Changing an antibody Fv against a Crp/Fnr family regulator

The target is a Crp/Fnr family transcriptional regulator from Spirochaetaceae, possibly just one domain of it: MSDLFTHLGEDFLERLGEGLPAREIPRGTILFVEGQEGDHFFCLLRGQVRLFRSTGDGREVTLHMVEAGDLFAEIVLFERDTYPASAVAVEDSLVRAIPRGRLLGLLAEAPLREEFIRNLVGKMRFLSQQLYVLATMDVRQRLARFLAVRFGQVPLITLDLNKQETAAAISVRPETLSRALASLKDQGLLRWSGKTITVDPRFWEDL

The starting antibody Fv has these heavy-chain and light-chain sequences: VH: DVQLQESGPGLVKPSQSLSLTCTVTGYSITSGGEWNWIRQFPGNELEWMGYISPSGTATYNPSLKSRISITRDTSKNQFFLQLNPVTTEDTATYYCARLEFASLELDYWGQGTLVTVSA VL: DIKMTQSPSLMSASPGEKVTMTCSASSSVGSSYWYQQKPRSSPKPWIYLTSKLESGVPARFSGSGSGTSYSLTISSMEAEDAATYYCQQSDTNPMTFGAGTKLEIK

The site combines the target's strand residues Arg23 to Ile25 and His40 with loops spanning Glu18 to Ala22, Pro26 to Phe32 and Gln36 to Asp39. Every structure and binding change here comes from a computational model, and none is measured. Numbering is sequential along each chain, and the baseline is the best design so far.

Is the predicted effect of light-chain T92F on affinity positive, negative or null?

Result: positive. In CDR-L3, Thr92 only grazes the target's Gly19 and Pro21, whereas Phe92 rests against Gly19 and Leu20. Glycine leaves its backbone exposed, and a broad hydrophobic side chain probably covers this surface better. T92F joins the baseline.

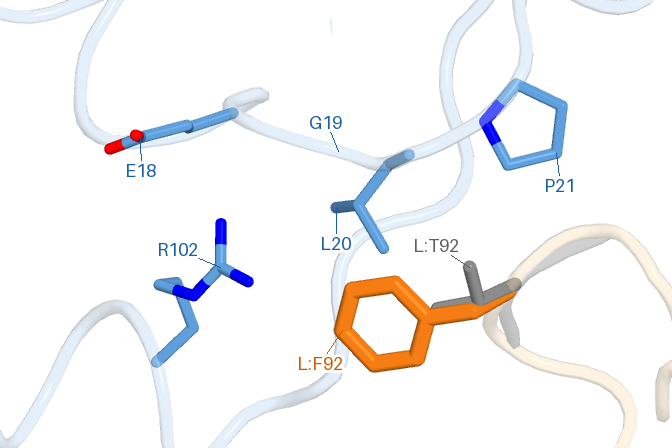
Light-chain T92F beside the target's Gly19, Leu20 and Pro21, with the old side chain gray, the new one orange and target residues blue. Only one of the repeated predictions is pictured each time, with dashes for its possible hydrogen bonds; the text counts only contacts that most of the models share.

Does heavy-chain F101Y/L104I tend to improve or spoil binding?

Result: it is predicted to improve it. In CDR-H3, Phe101 lies against the target's Ile25 and Thr29. Tyr101 keeps both, adds Glu24 and Leu31, and hydrogen-bonds to the Glu24 backbone. Ile104 stays on the target's His40 while trading Ala97 for Arg23. A ring that also offers a hydrogen bond plausibly suits this strand, but the two changes cannot be credited separately. Both are carried forward.

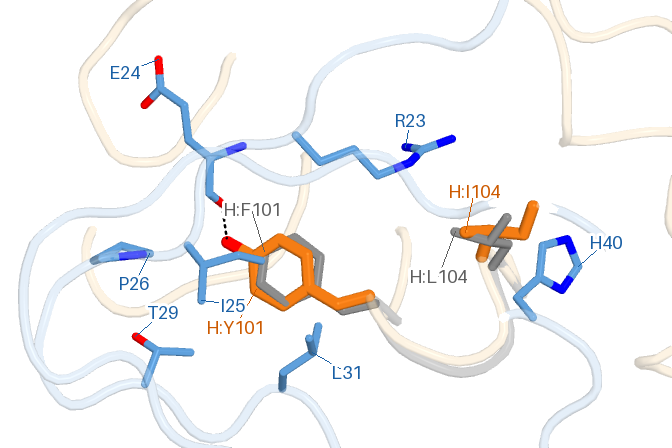
Heavy-chain F101Y/L104I with the target's Arg23, Glu24, Ile25, Thr29, Leu31 and His40.

Does the light-chain G30K variant gain or lose affinity?

Result: it loses a great deal of predicted affinity. Gly30, in CDR-L1, sits just within reach of the target's Asp39 and Pro99. With lysine, the model cannot place the antibody reliably, so there are no new contacts to interpret. The loop may need glycine's small size or backbone freedom. Gly30 stays.

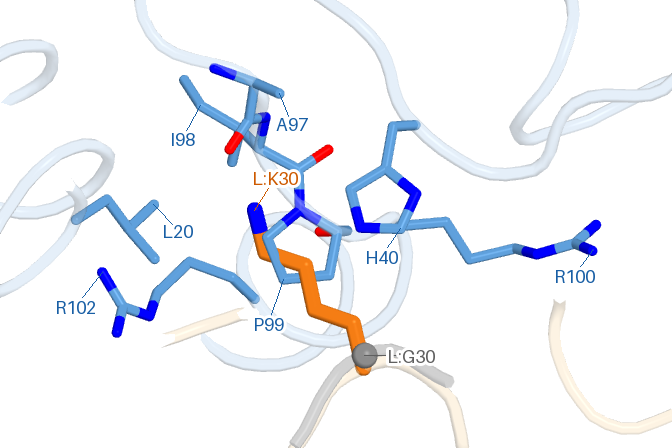
Light-chain G30K, laid onto the baseline's pose, near the target's His40, Pro99 and Arg100.

Would light-chain L49F hurt how this antibody sticks to the target?

Result: yes, it is predicted to hurt. Leu49, in CDR-L2, lies along the target's Glu37, Gly38 and Asp39. Phe49 gives up Glu37 and reaches His40. Light-chain Tyr48 gains a hydrogen bond to Glu37, but light-chain Lys52 loses its salt bridge to that residue. The rigid ring may fit this acidic loop less well than leucine, which is retained.

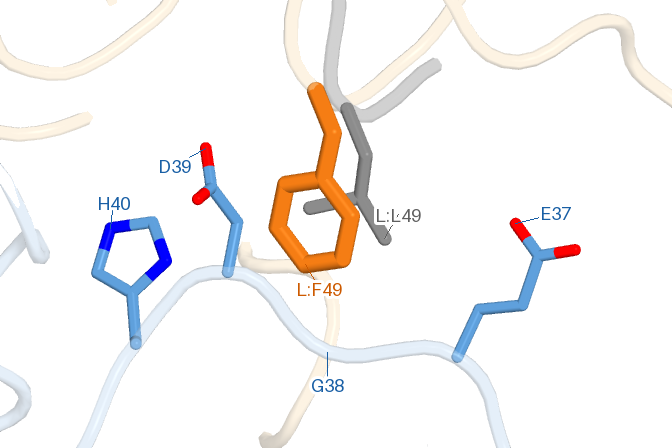
Light-chain L49F against the target's Glu37, Gly38, Asp39 and His40.

Does heavy-chain T59S bring about stronger binding than the baseline's?

Result: no, predicted binding is about the same. Neither threonine nor serine at this CDR-H2 position makes lasting contact with the target, so the lost methyl group probably matters little. The baseline keeps Thr59.

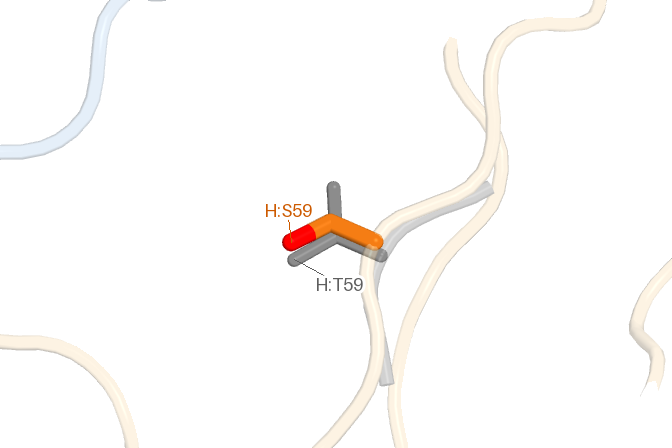
Heavy-chain T59S, with no target residue close enough to be drawn.

Does light-chain G30V/D91W do anything to binding at all?

Result: yes, it greatly weakens predicted binding. In the baseline, Gly30 skims the target's Asp39 and Pro99, and Asp91 in CDR-L3 hydrogen-bonds to the target's His40. The variant has no trustworthy modelled placement. Tryptophan removes the carboxylate that makes this bond, but glycine is also replaced again, and either change could be responsible. Neither is kept.

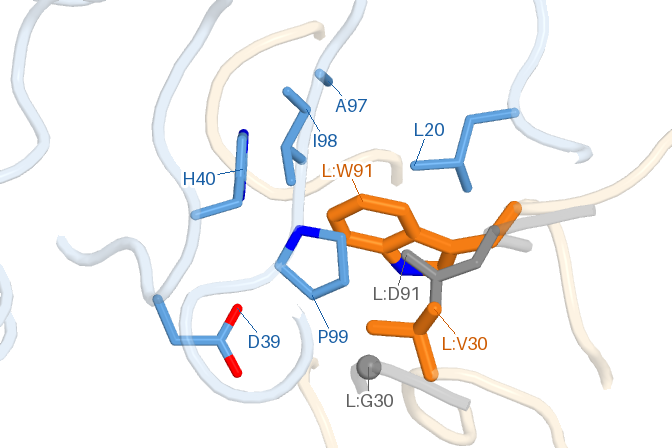
Light-chain G30V/D91W near the target's Asp39, His40, Ala97 and Pro99.

Is the effect of heavy-chain T30F with light-chain F92W positive, negative or null?

Result: essentially null, as modelled. In CDR-H1, Phe30 merely brushes the target's Pro26, as Thr30 does. Trp92 covers the same Gly19 and Leu20 as Phe92. The larger side chains seem to find little extra to hold, and the baseline stands.

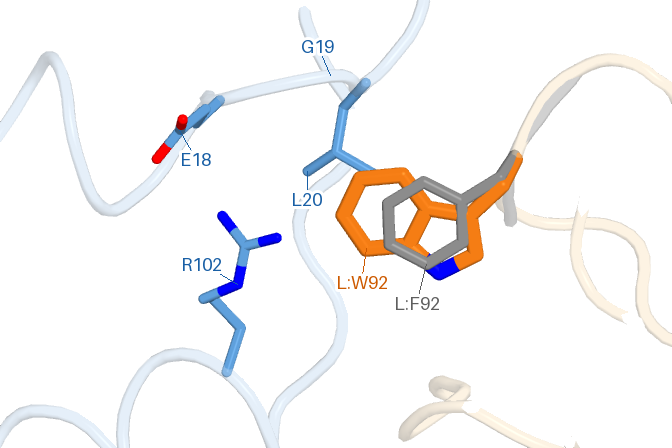
Light-chain F92W, one of this round's changes, beside the target's Glu18, Gly19, Leu20 and Arg102.

Does light-chain Y33F/F92W tend to improve or spoil binding?

Result: it is expected to spoil it. Phe33, in CDR-L1, loses the faint contact that Tyr33 has with the target's His40. Trp92 now reaches the target's Glu18 and Arg102 as well as Gly19 and Leu20, so wider contact does not guarantee a better design. Since F92W appears tolerated in the previous round, suspicion falls on the missing hydroxyl, although Y33F is not tested alone. Both changes are dropped.

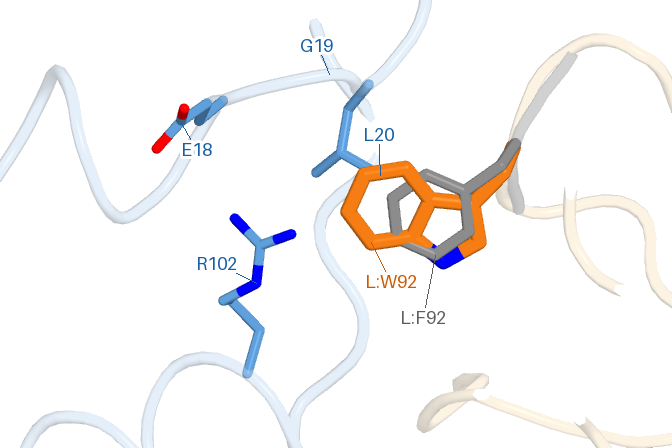
Light-chain F92W, the partner of Y33F, with the target's Glu18, Gly19, Leu20 and Arg102.

Does the heavy-chain G33Y variant gain or lose affinity?

Result: it gains predicted affinity. Neither Gly33 nor Tyr33, in CDR-H1, touches the target consistently. Elsewhere, heavy-chain Ile104 loses contact with the target's Arg23, and light-chain Lys52 with the target's Asp81. The contacts do not explain the gain; tyrosine might steady the antibody's own loops, but that is conjecture. G33Y enters the baseline.

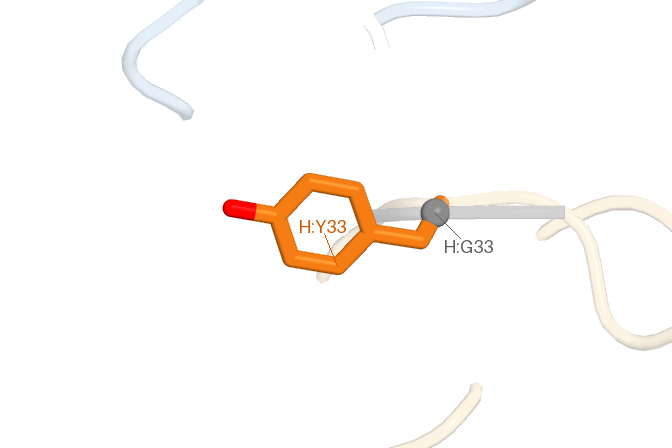
Heavy-chain G33Y, with no target residue near enough to be shown.

Would heavy-chain S31T with light-chain F92L hurt binding?

Result: no, the model suggests no real effect. In CDR-H1, Thr31 preserves Ser31's backbone hydrogen bond with the target's Thr29. Leu92 covers Gly19 and Leu20 just as Phe92 does, suggesting that this patch needs hydrophobic bulk more than an aromatic ring. The baseline is unchanged.

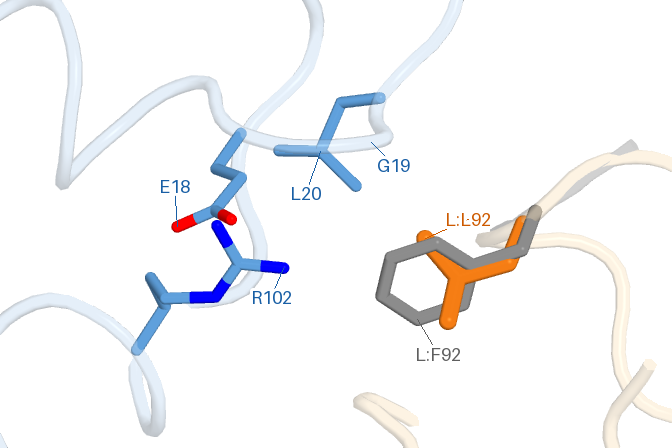
Light-chain F92L, one of this round's changes, near the target's Glu18, Gly19, Leu20 and Arg102.

Does heavy-chain P54L bring about stronger binding than the baseline's?

Result: no, predicted binding weakens. Leu54, in CDR-H2, still meets the target's Pro26, as Pro54 does. However, heavy-chain Ser53 and Tyr101 no longer press against the target's Glu24, and heavy-chain Ser55 loses its backbone hydrogen bond there. Proline restricts the backbone and probably holds the loop in shape for these contacts. Pro54 stays.

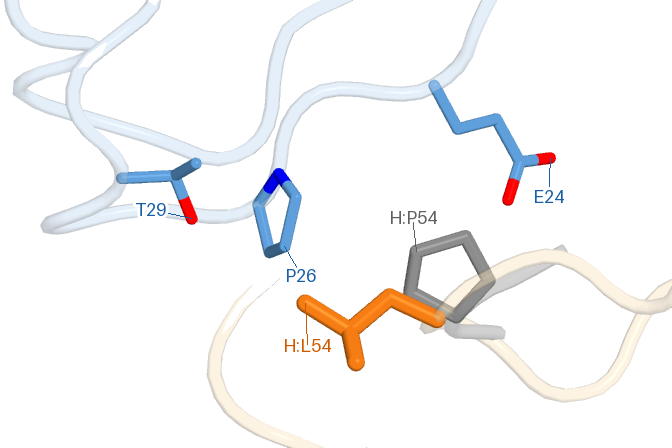
Heavy-chain P54L near the target's Glu24, Pro26 and Thr29.

Does heavy-chain Y101E do anything to binding at all?

Result: yes, it weakens it in the model. Of Tyr101's contacts with the target's Glu24, Ile25, Thr29 and Leu31, glutamate retains only Ile25, and the hydrogen bond to the Glu24 backbone disappears. A negative charge is probably a poor substitute for a ring on a largely hydrophobic patch beside an acidic residue. Tyr101 is retained.

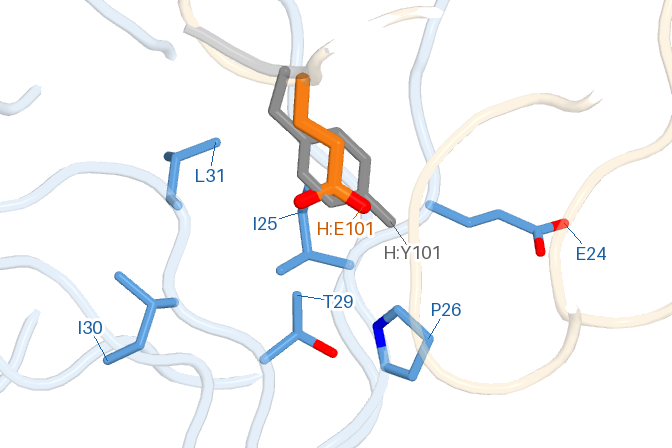
Heavy-chain Y101E with the target's Glu24, Ile25, Thr29 and Leu31.

Is the effect of heavy-chain S31Y/P54Y positive, negative or null?

Result: strongly negative, by prediction. Tyr31 keeps the backbone hydrogen bond with the target's Thr29, and Tyr54 spreads beyond Pro26 onto Glu24 and Ile25. Although heavy-chain Thr57 gains a hydrogen bond to Glu24, the same Ser53, Ser55 and Tyr101 contacts vanish as with P54L. This again suggests that proline shapes the loop, though S31Y may contribute to the larger loss. Neither change is kept.

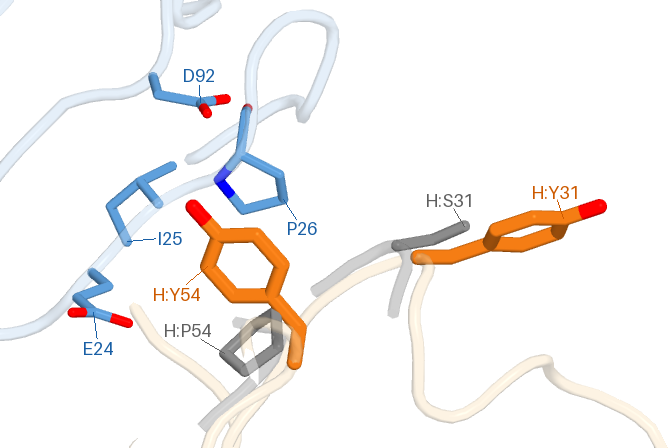
Heavy-chain S31Y/P54Y with the target's Glu24, Ile25 and Pro26.

Does heavy-chain Y51F tend to improve or spoil binding?

Result: it is predicted to do neither. Tyr51, in CDR-H2, has only a glancing contact with the target's Ala22, which Phe51 lacks. Small gains and losses occur elsewhere, and the hydroxyl appears to contribute little. The baseline keeps Tyr51.

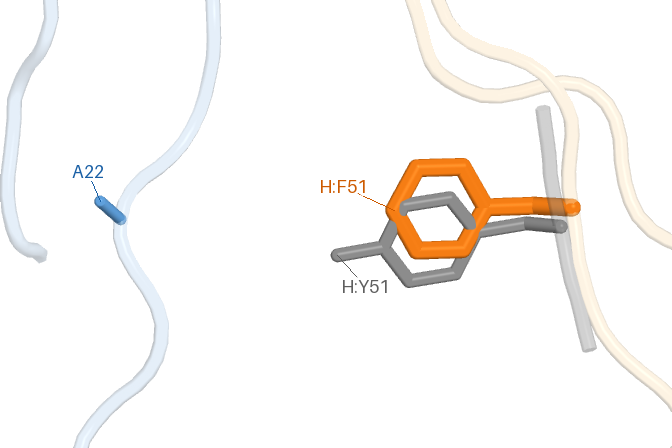
Heavy-chain Y51F beside the target's Ala22.

The best design overall carries light-chain T92F and heavy-chain G33Y/F101Y/L104I. It is predicted to bind far better than the start, with a confidently modelled interface: VH: DVQLQESGPGLVKPSQSLSLTCTVTGYSITSGYEWNWIRQFPGNELEWMGYISPSGTATYNPSLKSRISITRDTSKNQFFLQLNPVTTEDTATYYCARLEYASIELDYWGQGTLVTVSA VL: DIKMTQSPSLMSASPGEKVTMTCSASSSVGSSYWYQQKPRSSPKPWIYLTSKLESGVPARFSGSGSGTSYSLTISSMEAEDAATYYCQQSDFNPMTFGAGTKLEIK

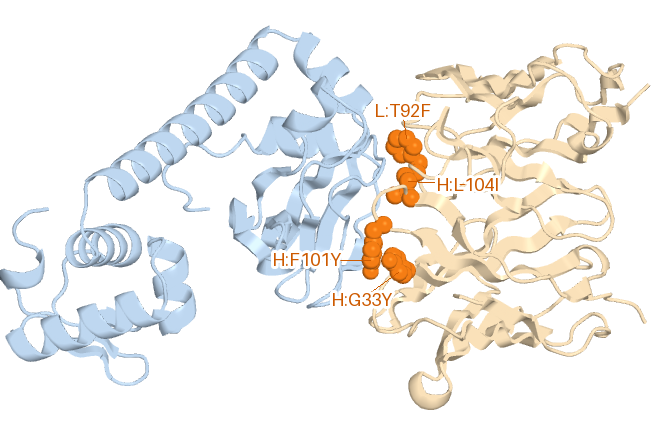
The whole final complex, with the target pale blue, the antibody pale orange and the side chains that differ from the start as orange spheres.

So what does this target want from a binder? The predictions favor a large hydrophobic side chain at light-chain 92 over the target's Gly19 and Leu20, with phenylalanine sufficient. They favor tyrosine at heavy-chain 101 across the target's Glu24, Ile25, Thr29 and Leu31, accompanied by Ile104 against His40. Heavy-chain Tyr33 is also favored, without a direct contact to explain why.

Polar contacts surround these patches in the model. Heavy-chain Glu34 pairs with the target's Arg23, Ser53 and Ser55 with Glu24, and Glu100 with Gln36. Light-chain Lys52 pairs with the target's Glu37, Ser31 with Asp39, and Asp91 with His40. Most of these are never varied, so their individual worth is unknown.

The predictions favor keeping light-chain Gly30 and Leu49, heavy-chain Pro54 and, less certainly, light-chain Tyr33. They argue against an acidic residue at heavy-chain 101, and against adding bulk where it costs neighboring residues their contacts with the target's Glu24 or Glu37.